The target is coenzyme PQQ synthesis protein D (PqqD) from Sphingomonadaceae.

Target sequence: MIVRKQGDWLTASVGDEVLMMSADHGTYVGLNAVGARIWTLLDEIDDREDLCARLCEEFTVTPEVCAREVTMFLDALAAQGAIISEPSGGRSP

Starting nanobody, numbered sequentially along the chain: QLQLVESGGGLVQAGGSMRLSCAASRNIRLYILGWHRQAPGKQRELVAKIVEDDPTYADSVKGRFTISRDNTKNTVYLQMNSLKVEDTAVYYCAASKPFMTREYWGQGTQVTVSS

Here is the predicted structure of the unmutated complex.
């Protein structure tokens, strides 16, 4: 699964957390420390499985819990218009 | 946005059982759901949470409390068995998304365990 950031989001750091604000939708999304880290990692990792592998290295969490919570998080970001997802096997040159 | 309303609290004798319910105003399928409690003079603490069908419990309640959800009724439950006086607290239902700071809270329901 390929994941990319989308939309015009302004971000502000509050400690290790991040507040994201969308001019397009007039909404905001608050990310805790782990969410903020994921948001940063999306600049360099676009594969969900690779993202989960990286998070398991950085945090003490089982792969199953990580995969489930990352999926829920990415689905929530997609619902807010902050990311878009594509099947990795469906890419056409 | 999401509204949560707890019910089922009250007075119960030590060793007894009680079931709390939390009704949600919207579909809860994609939320992490949890129960927290706050005893007098103490900080609010997590009691149980459930991610999809996978529950997690505070050590103080393991084996005695069970969290469950009914997505068709948009309701989350806390079954409390073998109650102790130390379980006396206001119990709050909460909902959130992983790694996000927005939390939705109910008004709380009082549970009082008498010896």
């Amino acid at each position: 699964m390929i994941v990319r950031k989308q939309g015009d989001w302004l971000t502000a750091s509050v400690g290790d957390e991040v507040l994201m604000m969308s001019a397009d939708h007039g909404t905001y999304v608050g990310l805790n420390a782990v969410g903020a880290r994921i948001w940063t990692l999306l600049d360099e990792i676009d594969d969900r499985e690779d993202l989960c592998a990286r998070l398991c290295e950085e945090f003490t969490v089982t792969p199953e819990v990580c995969a489930r919570e990352v999926t829920m998080f990415l689905d929530a970001l997609a619902a807010q218009g902050a990311i878009i997802s594509e099947p990795s096997g469906g890419r056409s040159p | 946005q999401l509204q949560l309303v707890e019910s089922g609290g009250g007075l119960v004798q030590a060793g007894g059982s009680m079931r709390l319910s939390c009704a949600a105003s919207r579909n809860i399928r994609l939320y992490i759901l949890g129960w927290h409690r706050q005893a007098p003079g103490k900080q609010r603490e997590l009691v149980a949470k459930i991610v999809e069908d996978d529950p997690t419990y505070a050590d103080s309640v393991k084996g005695r409390f069970t969290i469950s959800r009914d997505n068709t009724k948009n309701t989350v439950y806390l079954q409390m068995n073998s109650l102790k006086v130390e379980d006396t607290a206001v119990y709050y239902c909460a909902a959130s998304k992983p790694f996000m700071t927005r939390e939705y809270w109910g008004q709380g329901t009082q549970v009082t365990v008498s010896s």

All structures and outcomes here are computed predictions, and none has been tested experimentally.

The first design carries Thr101Ser in the nanobody's CDR3. Thr101 hydrogen-bonds to the backbone of target Gly30 and lies against Gly30, Leu31 and Asn32. The mutation is predicted to weaken binding and is dropped. Serine keeps the backbone pairing and adds hydrogen bonds to target Glu17, Leu31 and Asn32, but packs only against Gly30. Threonine's methyl group may be worth more than these polar contacts.

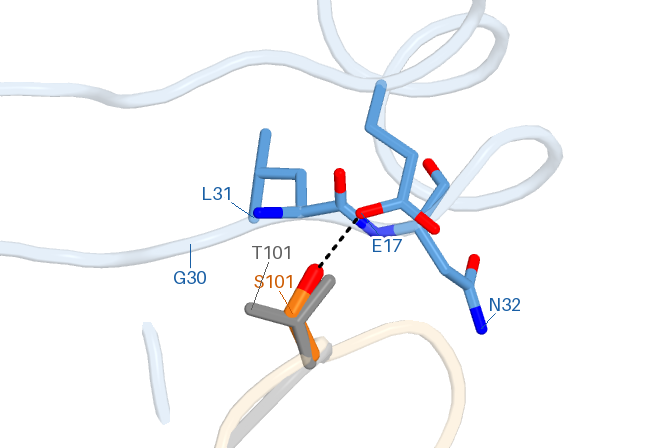
Thr101Ser, with the old side chain gray, the new one orange, and target Glu17, Gly30, Leu31 and Asn32 blue. Dashes in these pictures mark polar contacts in a single prediction; the description keeps to bonds found in a majority of the models.

Met100Gly removes the neighboring side chain, which rests on target Val29, Phe73, Ala76 and Leu77. This design is predicted to bind far worse, so methionine stays. No reliable pose emerges; lost hydrophobic contact and a floppier loop are both plausible causes.

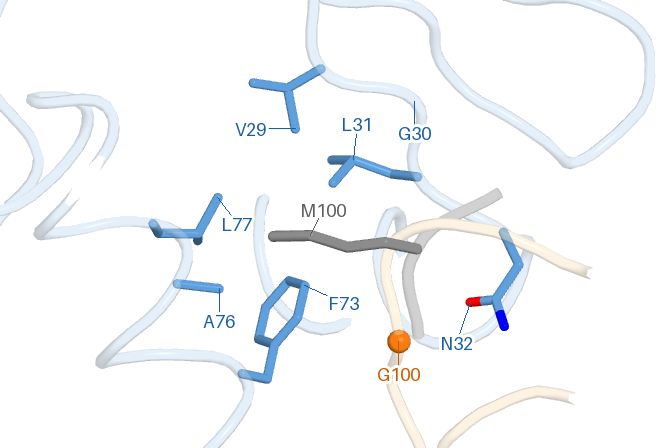
Met100Gly near target Val29, Phe73, Ala76 and Leu77.

Next is Val51Leu + Asp54Phe + Ser96Arg. In CDR2, Val51 touches target Arg68 and Met72, and Asp54 forms a salt bridge with Arg68; Ser96 in CDR3 has no stable contact. The combination is predicted to bind better and becomes the working design. Leu51 additionally reaches target Glu69, Phe54 lies against Arg68, and Arg96 only grazes Asn32. Elsewhere, binder Arg29 gains a salt bridge to target Asp75 and binder Leu30 meets Asp75 and Ala76, while binder Glu52 stops packing against Arg68. Broader nonpolar coverage of the target helix may help, but no single mutation can be credited.

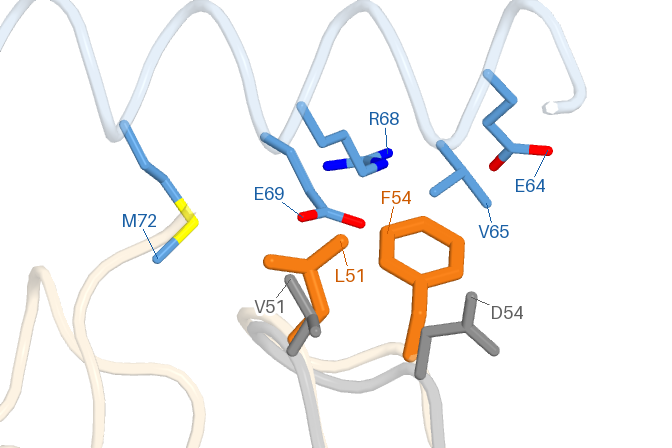
Val51Leu and Asp54Phe beside target Arg68, Glu69 and Met72.

Tyr31Phe takes the hydroxyl off a CDR1 residue that just brushes target Met72. It is predicted to be neutral and is not kept. Phenylalanine makes the same faint contact. The salt bridge from binder Arg29 disappears, suggesting that neither it nor the hydroxyl contributes much.

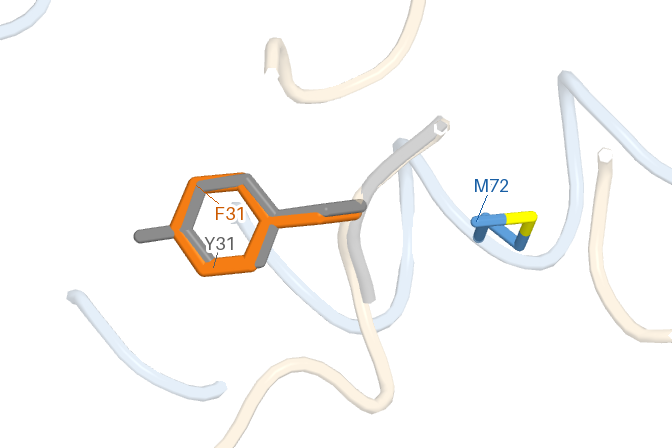
Tyr31Phe next to target Met72.

Leu51Arg puts a positive charge where leucine contacts target Arg68, Glu69 and Met72. It is predicted to weaken binding greatly, and Leu51 remains. Arginine forms a salt bridge with Glu69 but loses the other two contacts. The site seems to prefer nonpolar packing, and target Arg68 may repel the new charge.

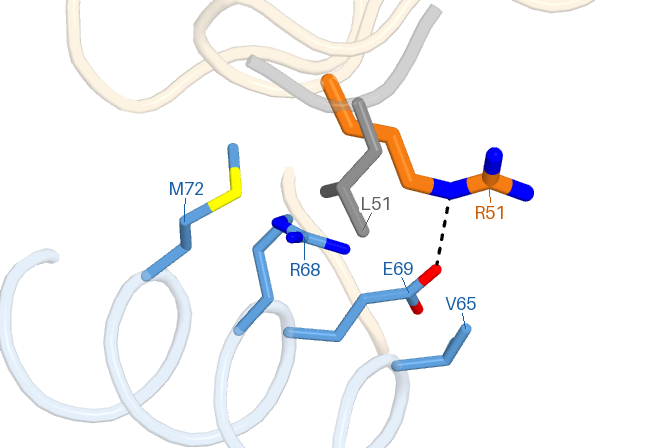
Leu51Arg among target Val65, Arg68, Glu69 and Met72.

Glu52Tyr replaces a CDR2 residue that, in the working design, forms a salt bridge with target Arg68 and touches Met72. The mutation is predicted to strengthen binding and is carried forward. Tyrosine lies against Met72 and hydrogen-bonds to target Asp75. Its ring and hydroxyl apparently outweigh the lost salt bridge, along with lost contacts from binder Arg29 to target Asp75 and from binder Leu30 to target Ala76.

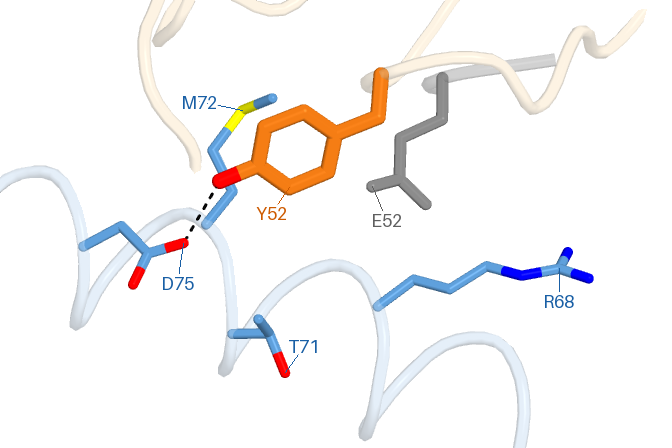
Glu52Tyr with target Arg68, Thr71, Met72 and Asp75.

In CDR1, Leu30Thr shortens a side chain that leans on target Asp75. The design is predicted to bind much worse and is set aside. Threonine only skims target Met72, although binder Met100 gains contact with target Ala76. The shorter residue probably cannot cover this edge of the interface.

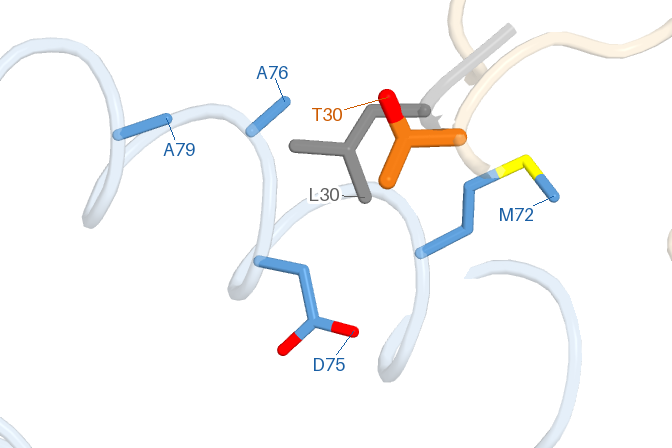
Leu30Thr near target Met72, Asp75, Ala76 and Ala79.

Tyr52Arg exchanges the ring that touches target Met72 and hydrogen-bonds to Asp75 for a cationic chain. It is predicted to be deleterious, so the working design keeps tyrosine. Arginine still contacts Met72 and makes a salt bridge with Asp75. With both glutamate and arginine faring worse, a rigid aromatic surface seems more useful here than charge pairing.

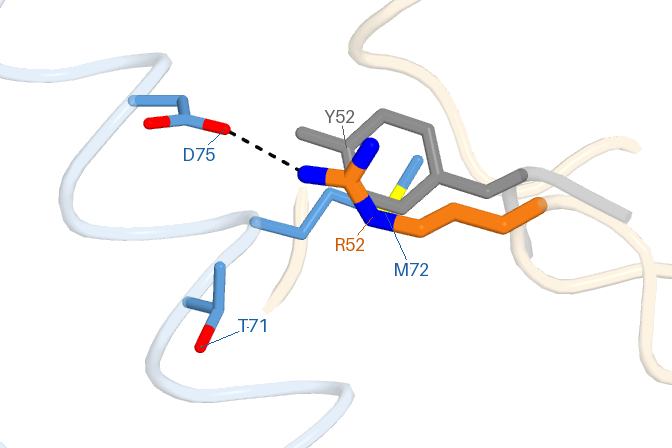
Tyr52Arg facing target Thr71, Met72 and Asp75.

Pro98Tyr alters a CDR3 residue seated against target Glu69, Met72 and Phe73. It is predicted to weaken binding sharply and is discarded. The complex cannot be placed with confidence. Proline may shape the loop, and tyrosine may be too bulky so near the helix.

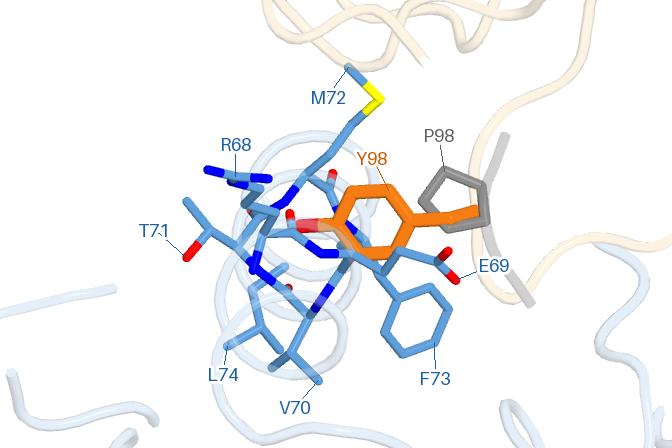
Pro98Tyr laid onto the earlier design's pose, near target Glu69, Met72 and Phe73.

Ile32Tyr + Phe99Val + Thr101Lys spans CDR1 and CDR3. Ile32 has a glancing contact with target Met72. Phe99 sits among target Val34, Gly35, Ile38, Glu69, Val70 and Phe73 and pairs its backbone with Asn32, while Thr101 runs along target Gly30 to Asn32. The design is predicted to bind far worse, and none of its mutations is kept. Without a dependable pose the cause is unclear, though valine could leave the Phe99 pocket underfilled.

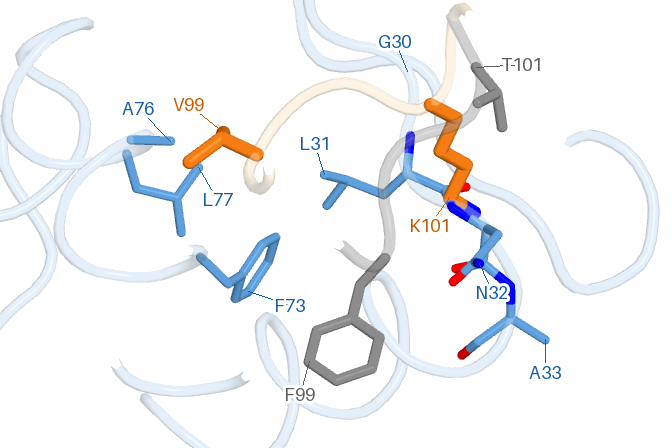
Phe99Val and Thr101Lys overlaid on the earlier design's pose, with target Gly30, Leu31, Asn32 and Phe73.

Phe99Leu changes only the residue in that largely hydrophobic pocket between target helices. It is predicted to be strongly deleterious, and phenylalanine stays. Leucine retains the backbone bond to target Asn32 but no longer reaches Ile38 or Val70, and nearby binder contacts also shift. Hydrophobicity alone appears insufficient without the ring's size and shape.

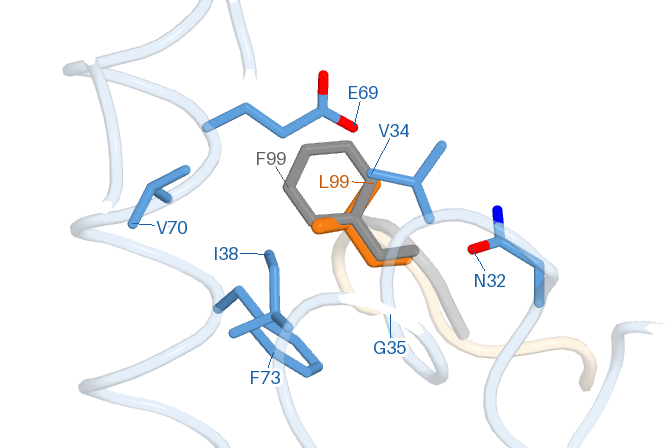
Phe99Leu among target Val34, Ile38, Val70 and Phe73.

Thr101Ile swaps a hydroxyl for hydrocarbon in the residue lying along target Gly30, Leu31 and Asn32. The design is predicted to bind about as well, and threonine is retained. Isoleucine preserves that packing and the backbone bond, and also touches target Glu17. Taken with the serine result, this suggests that a branched shape matters more than the hydroxyl.

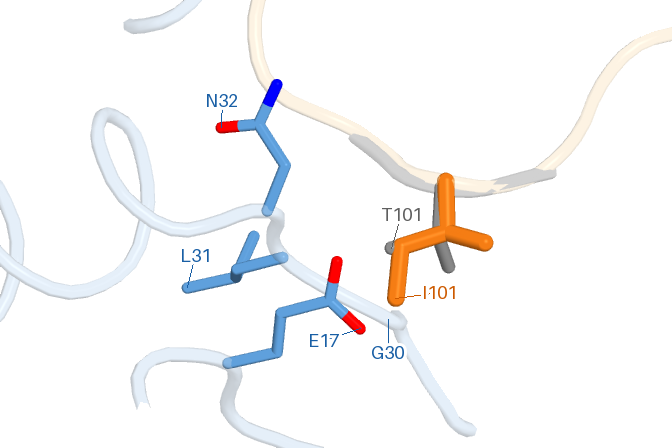
Thr101Ile alongside target Glu17, Gly30, Leu31 and Asn32.

Phe99Lys substitutes a charged chain for the ring that reaches target Ile38, Val70 and Phe73. It is predicted to weaken binding severely and is rejected. No trustworthy pose results, plausibly because burying a charge among nonpolar residues is costly.

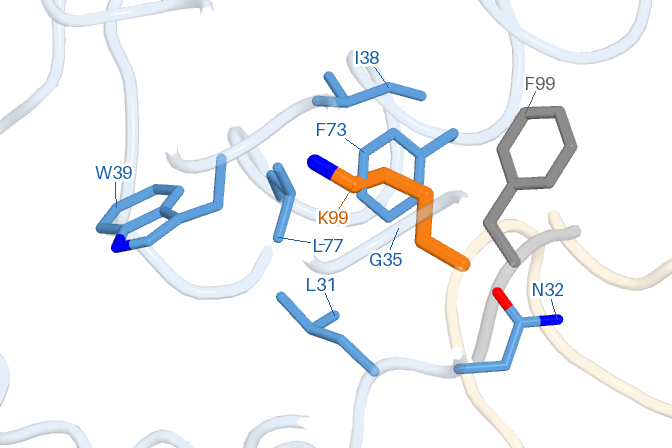
Phe99Lys placed on the earlier design's pose, near target Gly35, Ile38 and Phe73.

Leu30Ile + Tyr52Arg + Phe99Met involves all three loops: Leu30 contacts target Asp75, Tyr52 engages Met72 and Asp75, and Phe99 fills the pocket. The combination is predicted to bind much worse, leaving the working design unchanged. Ile30 touches target Asp75 and Ala76, Arg52 keeps only Met72, and Met99 retains the pocket contacts except Gly35. Tyr52Arg is unfavorable alone, but the shares of the other two mutations cannot be separated.

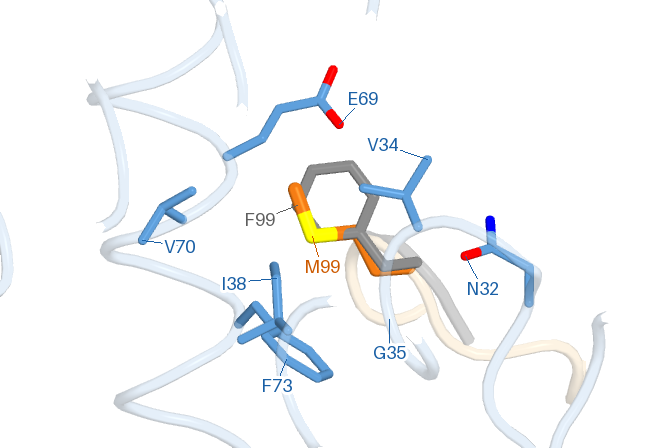
Phe99Met surrounded by target Val34, Gly35, Ile38, Val70 and Phe73.

Phe54Tyr adds a hydroxyl to the CDR2 ring resting on target Arg68. This mutation is predicted to be neutral and is not adopted. Tyrosine makes the same contact, so the ring probably supplies the useful surface.

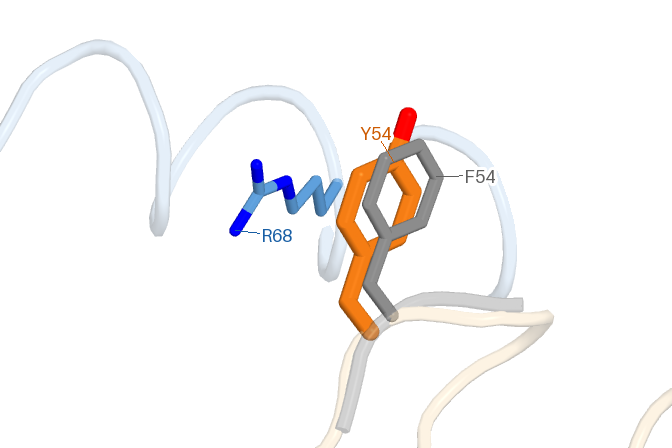
Phe54Tyr beside target Arg68.

In Phe54Glu + Phe99Gly + Met100Phe, the outgoing residues respectively cover target Arg68, occupy the pocket, and touch target Val29, Phe73 and Leu77. Together the mutations are predicted to be highly deleterious, and all are dropped. Glu54 still contacts Arg68, and Phe100 spreads onto target Leu31 and Ala76, but Gly99 keeps only its backbone bond. The emptied pocket is a likely cause, though this design does not isolate it.

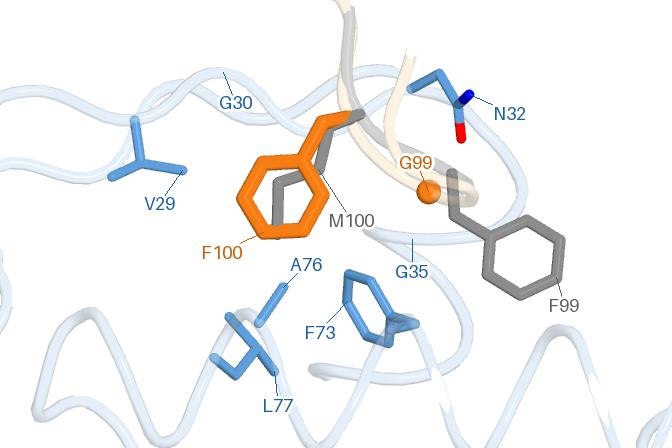
Met100Phe and Phe99Gly with target Val29, Asn32, Phe73, Ala76 and Leu77.

Lys97Gln removes the charge from a CDR3 residue lying against target Ala76. It is predicted to be beneficial and joins the working design. Glutamine hardly touches Ala76, so the contacts do not explain the gain.

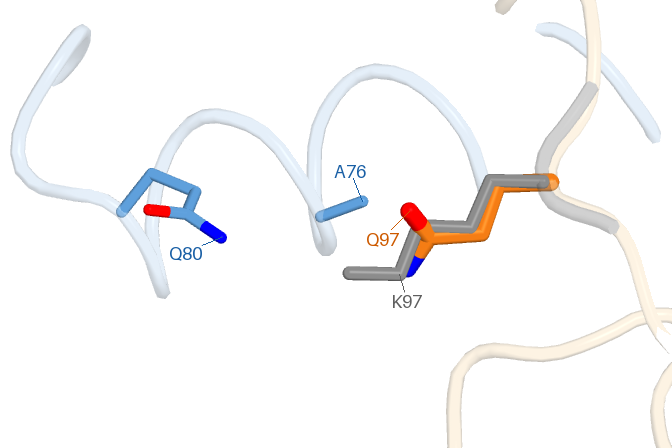
Lys97Gln near target Ala76 and Gln80.

Leu30Glu introduces an acid where leucine meets target Asp75. The design is predicted to bind far worse, and leucine stays. Glutamate contacts both Asp75 and Ala76 of the target, but repulsion between the carboxylates probably outweighs the added packing.

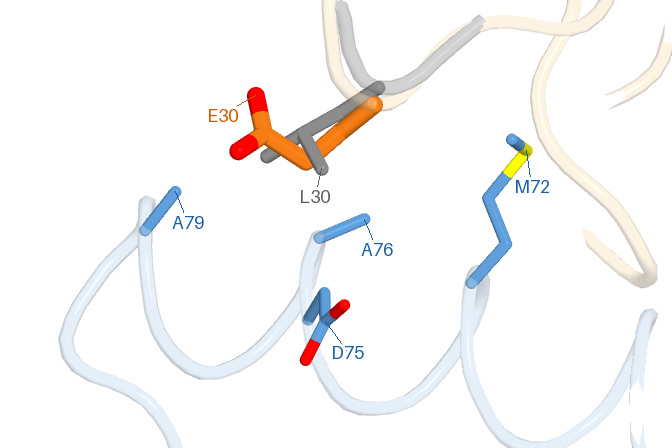
Leu30Glu with target Met72, Asp75, Ala76 and Ala79.

The best design overall carries Val51Leu + Glu52Tyr + Asp54Phe + Ser96Arg + Lys97Gln. It is predicted to bind far better than the starting nanobody, with a confidently modelled interface.

Final sequence: QLQLVESGGGLVQAGGSMRLSCAASRNIRLYILGWHRQAPGKQRELVAKILYDFPTYADSVKGRFTISRDNTKNTVYLQMNSLKVEDTAVYYCAARQPFMTREYWGQGTQVTVSS

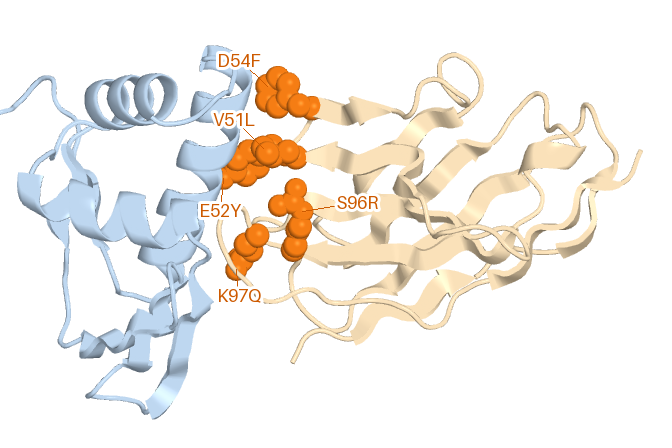
The final complex, with the target pale blue, the binder pale orange and the mutated side chains as orange spheres.

The predictions favor a binder anchored by CDR3, with Phe99 filling the pocket between the target's helices, flanked by compact Pro98 and hydrophobic Met100. The backbones of binder residues 99 and 101 pair with target Asn32 and Gly30, and position 101 suits a branched threonine or isoleucine. Binder Arg102, never varied, packs against and hydrogen-bonds to target Tyr28. Along the target helix from Arg68 to Asp75, the preferred binder residues are leucine at 30 and 51, tyrosine at 52, and phenylalanine or tyrosine at 54; glutamine is favored over lysine at 97. The predictions argue against smaller or charged residues at 99, tyrosine at 98, glycine at 100, serine at 101, and short polar or acidic residues at 30. Although that helix carries several charges, salt bridges from binder positions 51 and 52 are poorer choices than well-fitted uncharged side chains.